# Reading a nanobody interface with CheW

The starting design is a nanobody directed at CheW, a chemotaxis protein from Carnobacterium. All structures and binding effects here are inferred by computation, not observed.

Target sequence: MEKFIVFTSNHQNFAIPITDVEKIIIMEQPTKIPDTSSYLLGAIPYDENLLPIIDLSERLFKQATAITATTKVIVAEWKTFKIGLVVDDVLSVSNFEEVQAEEA

Starting nanobody: QVQLQESGGGLVQAGGSLRLSCAASGSISRINAMGWYRQAPGKQRELLASITSDGSTEYADSVKDRFTISRDNAKNTVYLQINSLKPEDTAVYYCNSEVISDDYQLDLYWGQGTQVTVSS

Numbering runs sequentially along each chain, without an antibody scheme.

The nanobody's CDR3 lies against the target's strands. Its Leu106 and Leu108 meet hydrophobic side chains, its Gln105 touches target Ile26 and Lys72, and its Glu98 pairs with target Lys3. Framework Tyr37 and Arg45 rest on the short target helix at Ile18 and Thr19, while binder Leu47 and Glu58 meet the target's N-terminus.

Each candidate mutates the parent, the best design so far.

## 1. Asp107→Trp + Leu108→Trp

In CDR3, Asp107 grazes target Ile24, and Leu108 packs against target Ile18 and Val21. By the model, this candidate is less likely to bind. No reliable pose emerges; two large indole rings may overcrowd the site.

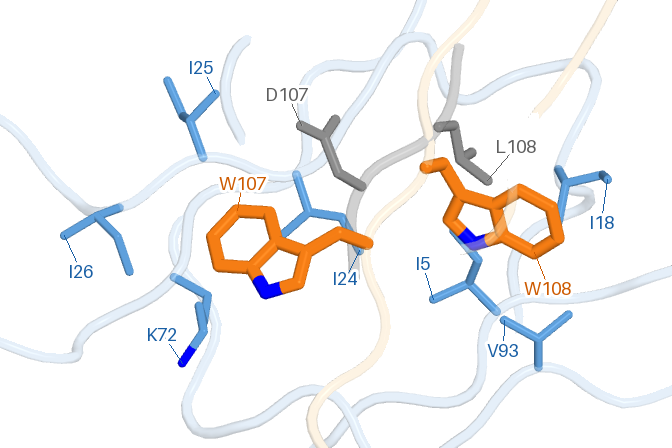
Asp107→Trp + Leu108→Trp near target Ile18 and Ile24, with old side chains gray, new ones orange and target residues blue. Dashes in these pictures mark polar contacts in a single prediction; a bond that most other predictions lack is treated as absent in the text.

## 2. Tyr59→Phe + Leu108→Gly

CDR2's Tyr59 brushes target Met1, while Leu108 covers target Ile18 and Val21. Binding becomes less likely in the model, and the placement is uncertain. Glycine plausibly leaves that hydrophobic patch bare, though either mutation could contribute.

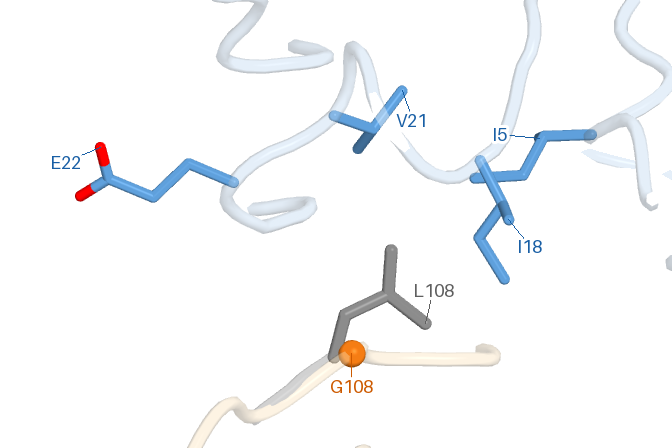
Leu108→Gly overlaid on the parent's pose, beside target Ile18 and Val21.

## 3. Asn96→Ile + Asp107→Leu

These CDR3 residues lightly touch target Ile18 and Ile24, respectively. The model rates the pair less likely to bind. Without a dependable pose, contacts cannot explain why.

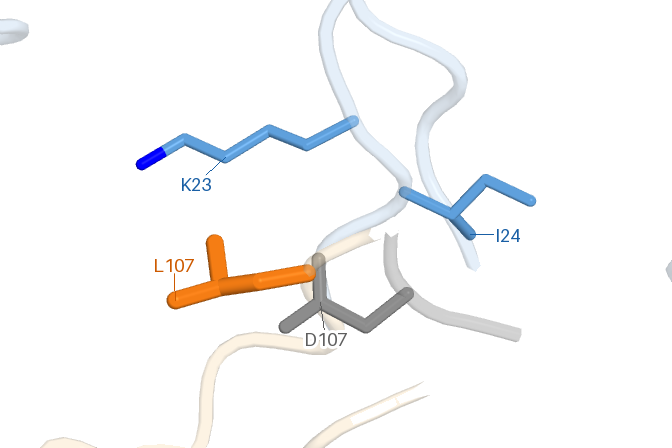
Asp107→Leu beside target Lys23 and Ile24.

## 4. Glu58→Ile + Tyr104→Val

CDR2's Glu58 packs on target Met1 and hydrogen-bonds to target Asn95; CDR3's Tyr104 skims target Val90. Predicted binding is about as likely as before, so the parent stays.

Ile58 keeps both neighbours without the hydrogen bond, and Val104 packs on Val90. Binder Leu106 gains a backbone bond to target Ile24 but loses target Val90. Such trades may cancel.

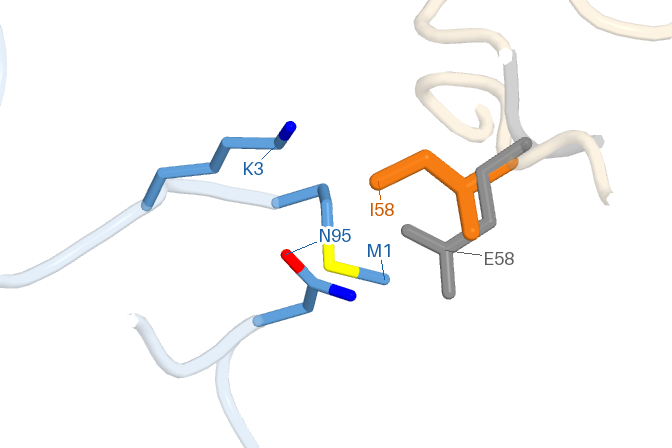
Glu58→Ile among target Met1, Lys3 and Asn95.

## 5. Tyr59→Lys + Asp103→Met

Tyr59 has only marginal contact with target Met1, and CDR3's Asp103 has no steady partner. This candidate is more likely to bind, by the model, and becomes the parent.

Lys59 remains peripheral, while Met103 packs on target Ile26. Binder Tyr104 settles on target Val90, and binder Leu106 forms a backbone bond with target Ile24. These additions may outweigh some lost packing and the approach of binder Asp61 to like-charged target Glu97.

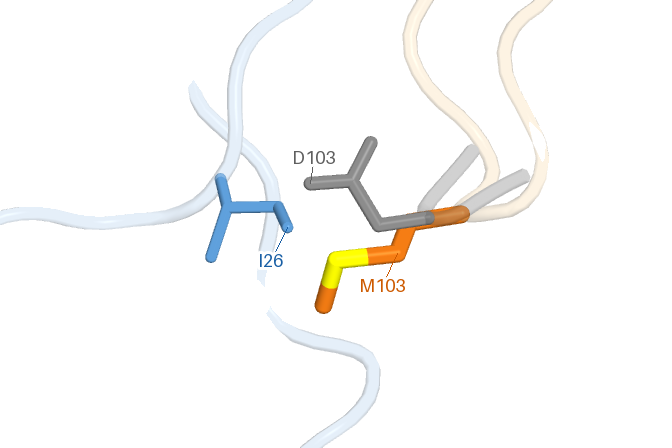
Asp103→Met beside target Ile26, with the old binder overlaid on the new pose.

## 6. Met103→Asp + Leu106→Met

Met103 rests on target Ile26. Leu106 packs on target Ile5 and Ile24, bonding to the latter's backbone. The model finds this candidate far more likely to bind, and it takes over as parent, retaining Lys59.

The restored Asp103 forms a salt bridge with target Lys72. Met106 packs on target Val90 and Val93 and pairs with Val90's backbone, and binder Asp61 no longer crowds target Glu97. Flexible methionine may let the loop seat better, but its contribution is not isolated.

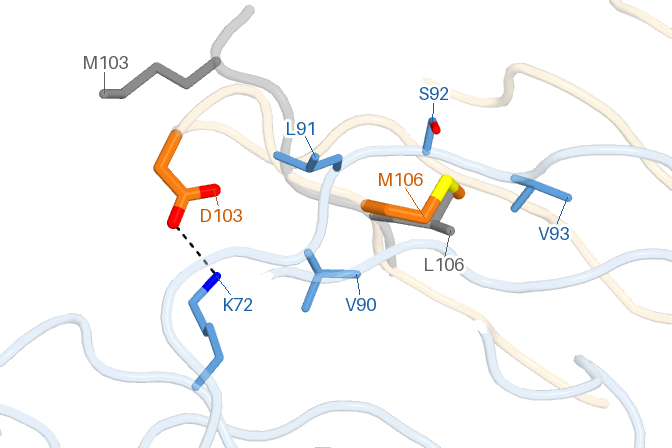
Met103→Asp + Leu106→Met near target Lys72, Val90 and Val93, with the old binder overlaid on the new pose.

## 7. Asn96→Ile + Met106→Tyr

Asn96 grazes target Ile18; Met106 holds target Val90 and Val93. Modelled binding is far less likely.

The nanobody adopts a different pose, with Ile96 on target Phe96 and Tyr106 against target Val6, Asn13, Phe14 and Ala15, bonding to Asn13's backbone. The original site may not accommodate the ring.

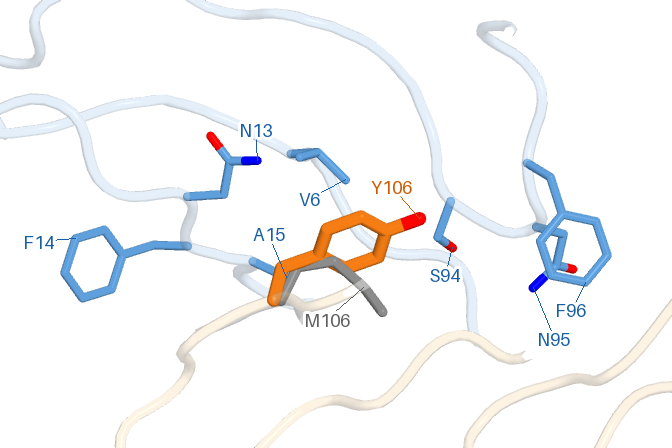
Met106→Tyr near target Val6, Asn13, Phe14 and Ala15, with the old binder overlaid on the new pose.

## 8. Glu98→Tyr + Met106→Val

Glu98 forms a salt bridge with target Lys3 and packs on target Ile18 and Val93. Met106 lies on target Val90 and Val93. The result is far less likely to bind, according to the model.

Tyr98 retains only Val93. Val106 keeps the backbone bond and touches target Ile24, Val90 and Ser92. Binder Glu58 now pairs with Lys3, apparently without making up for the changes in CDR3.

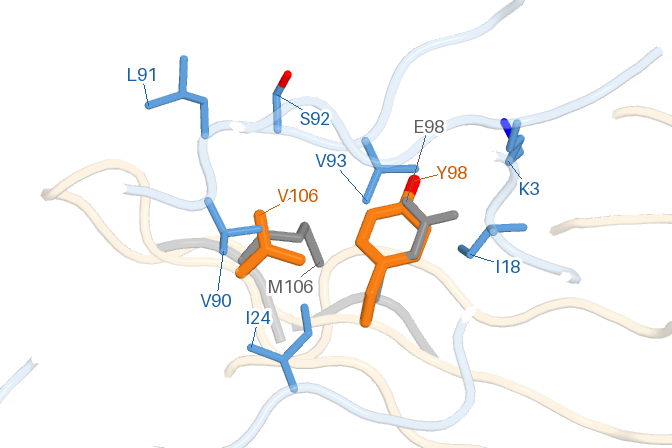
Glu98→Tyr + Met106→Val around target Lys3, Val90 and Val93.

## 9. Ser101→Gly + Met106→Asn

CDR3's Ser101 has no regular partner, whereas Met106 meets target Val90 and Val93. The computed likelihood of binding falls sharply.

Gly101 stays unengaged, and binder Asp107 gains a salt bridge to target Lys72. Asn106 preserves the backbone bond but packs only on target Ser92. Lost hydrophobic contact is a plausible cause, although glycine may also loosen the loop.

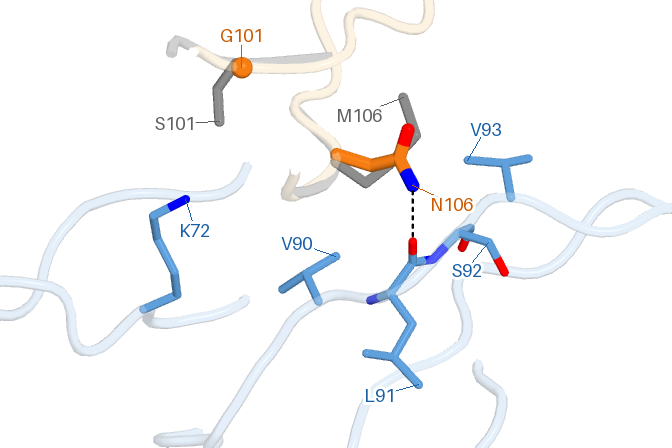
Ser101→Gly + Met106→Asn with target Lys72, Val90, Ser92 and Val93.

## 10. Glu98→Pro + Leu108→Trp

Glu98 pairs with target Lys3, and Leu108 covers target Ile18 and Val21. By the model, binding is far less likely, with no trustworthy pose. Proline removes the charge and constrains the backbone, while tryptophan may again be too bulky.

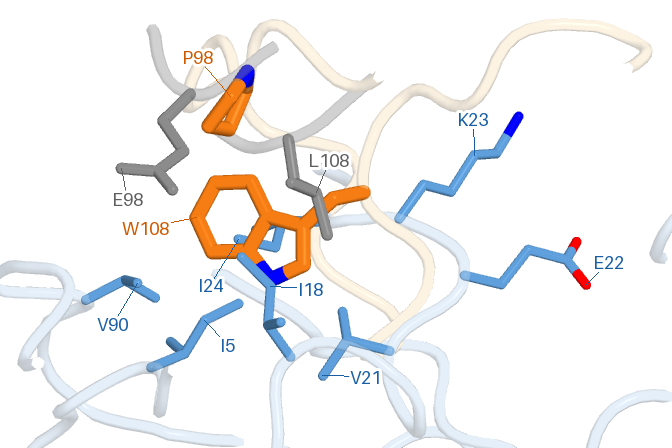
Glu98→Pro + Leu108→Trp overlaid on the parent's pose, near target Ile18, Val21 and Glu22.

## 11. Ala33→Ser + Ser101→Asn

CDR1's Ala33 just reaches target Lys3, and Ser101 lacks a steady contact. The model judges this candidate less likely to bind.

Ser33 hydrogen-bonds to Lys3, and Asn101 brushes target Lys72. These contacts do not explain the decline: an added hydrogen bond guarantees nothing.

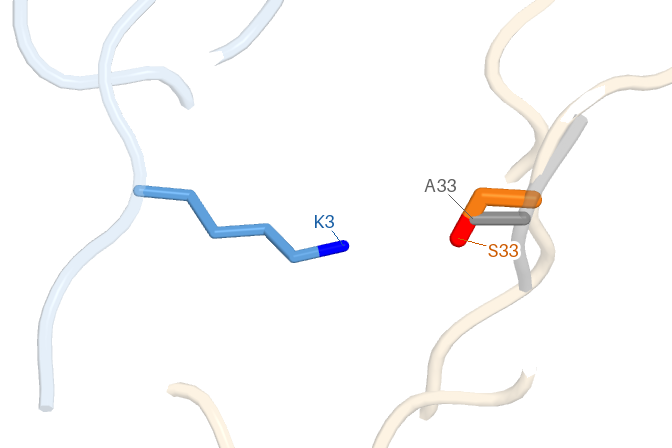
Ala33→Ser beside target Lys3.

## 12. Glu98→Trp + Met106→Val

Glu98 supplies the salt bridge to target Lys3, and Met106 the packing on target Val90 and Val93. This pair is far less likely to bind in the model, and its pose is unresolved. Candidate 8 also carries Val106 yet holds a pose, suggesting that tryptophan fits position 98 less readily than tyrosine.

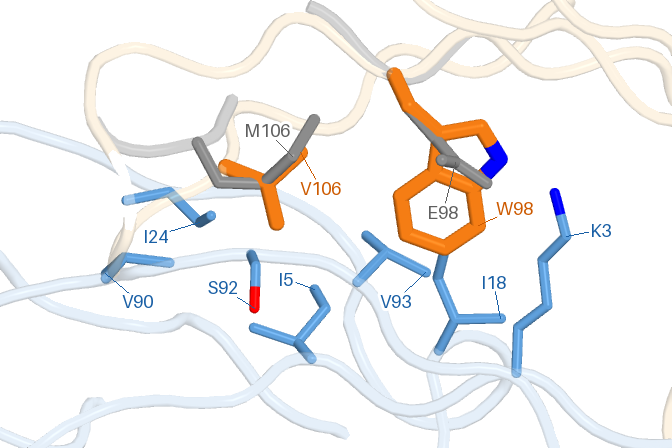
Glu98→Trp + Met106→Val overlaid on the parent's pose, near target Lys3, Val90 and Val93.

## 13. Tyr104→Phe + Leu108→Ile

In this parent, Tyr104 has no steady contact, and Leu108 packs on target Ile18 and Val21. The model makes the candidate more likely to bind, so both mutations carry forward.

Phe104 lies across target Val90, Leu91 and Ser92. Ile108 keeps leucine's partners and adds a backbone bond to target Glu22, while binder Gln105 gains target Ile25. Dropping the hydroxyl may help the ring settle, and β-branched isoleucine favors the extended backbone suited to strand pairing. Either could account for the gain.

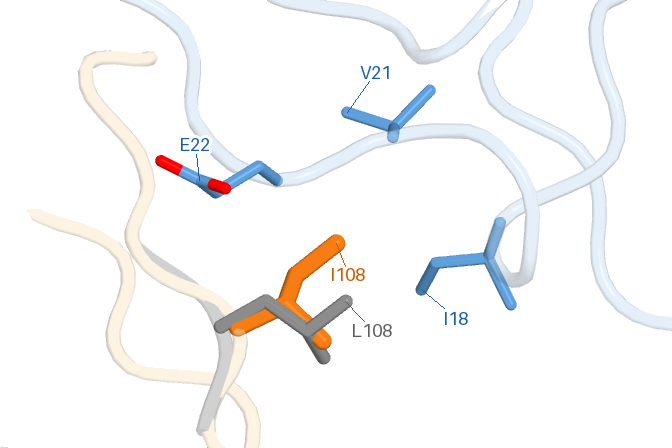
Leu108→Ile beside target Ile18, Val21 and Glu22, with the old binder overlaid on the new pose.

## 14. Phe104→Val + Asp107→Thr

Phe104 spans target Val90 to Ser92, and Asp107 now packs against target Lys23, forming a salt bridge. Binding is predicted to be less likely.

Val104 merely grazes target Ile24, and Thr107 touches Lys23 without a charge to pair with it. Both losses probably matter.

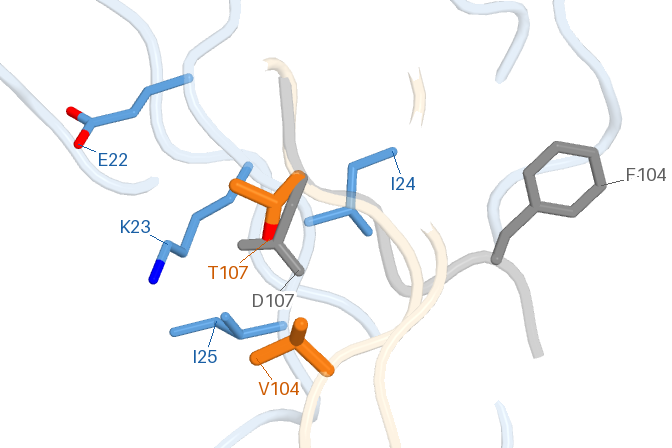
Phe104→Val + Asp107→Thr near target Lys23 and Ile24, with the old binder overlaid on the new pose.

## 15. Ile100→Asn + Asp107→Ile

CDR3's Ile100 lightly contacts target Val93, while Asp107 pairs with target Lys23. This candidate is far less likely to bind, by the model.

Asn100 finds no steady partner, and Ile107 packs on Lys23 without the salt bridge. The unmutated binder Phe104 also loses target Val90, Leu91 and Ser92, suggesting a disturbance across the loop.

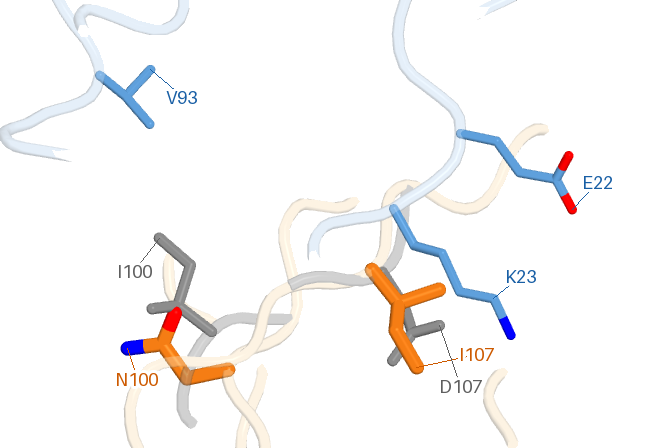
Ile100→Asn + Asp107→Ile with target Glu22, Lys23 and Val93.

## 16. Ala33→Leu + Ser50→Gly

Ala33 and CDR2's Ser50 both sit at the fringe of target Lys3. The model finds binding far less likely and offers no convincing pose. Leucine might crowd the lysine, or glycine might weaken the binder's strand.

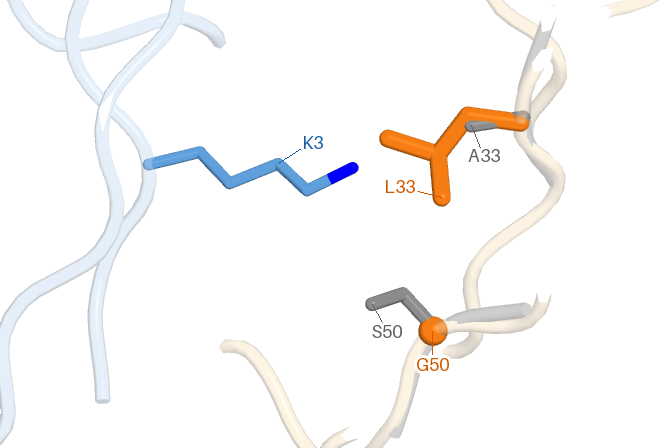
Ala33→Leu + Ser50→Gly overlaid on the parent's pose, beside target Lys3.

## What CheW asks of a binder

Candidate 13 is the best overall, with a confidently predicted interface and a far greater modelled likelihood of binding than the start. It carries Tyr59→Lys + Tyr104→Phe + Leu106→Met + Leu108→Ile.

Final nanobody: QVQLQESGGGLVQAGGSLRLSCAASGSISRINAMGWYRQAPGKQRELLASITSDGSTEKADSVKDRFTISRDNAKNTVYLQINSLKPEDTAVYYCNSEVISDDFQMDIYWGQGTQVTVSS

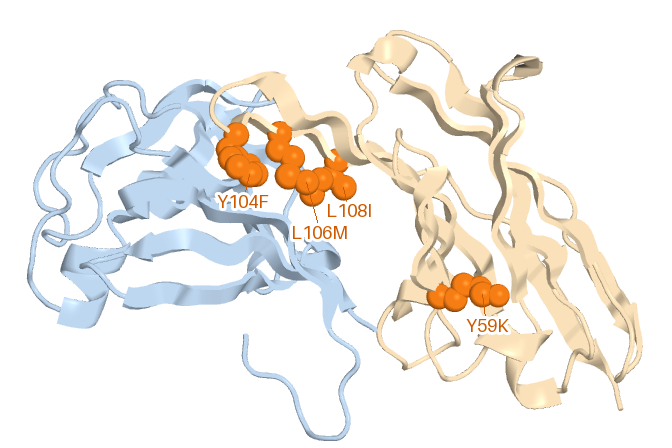
The final complex, with the target pale blue, the binder pale orange and side chains that differ from the start as orange spheres.

The predictions favor a CDR3 that pairs with the target's strand, through backbone bonds from binder Met106 to target Ile24 and binder Ile108 to target Glu22. Flexible, hydrophobic Met106, having shifted from its contacts in candidate 6, packs on target Ile5, Ile24 and Val93. A medium aliphatic side chain suits position 108, over target Ile18 and Val21, and phenylalanine suits 104, over target Val90 to Ser92.

They also favor acids at binder positions 98 and 107, facing target Lys3 and Lys23. Binder Asp103 and Gln105 rest on target Ile26, while the framework supports the pose at the target's N-terminus and Thr19.

Since mutations come in pairs, the cautions are tentative. The predictions discourage removing those acids, placing tryptophan or glycine at 108, putting tyrosine, valine or asparagine at 106, and enlarging binder Ala33 beside target Lys3.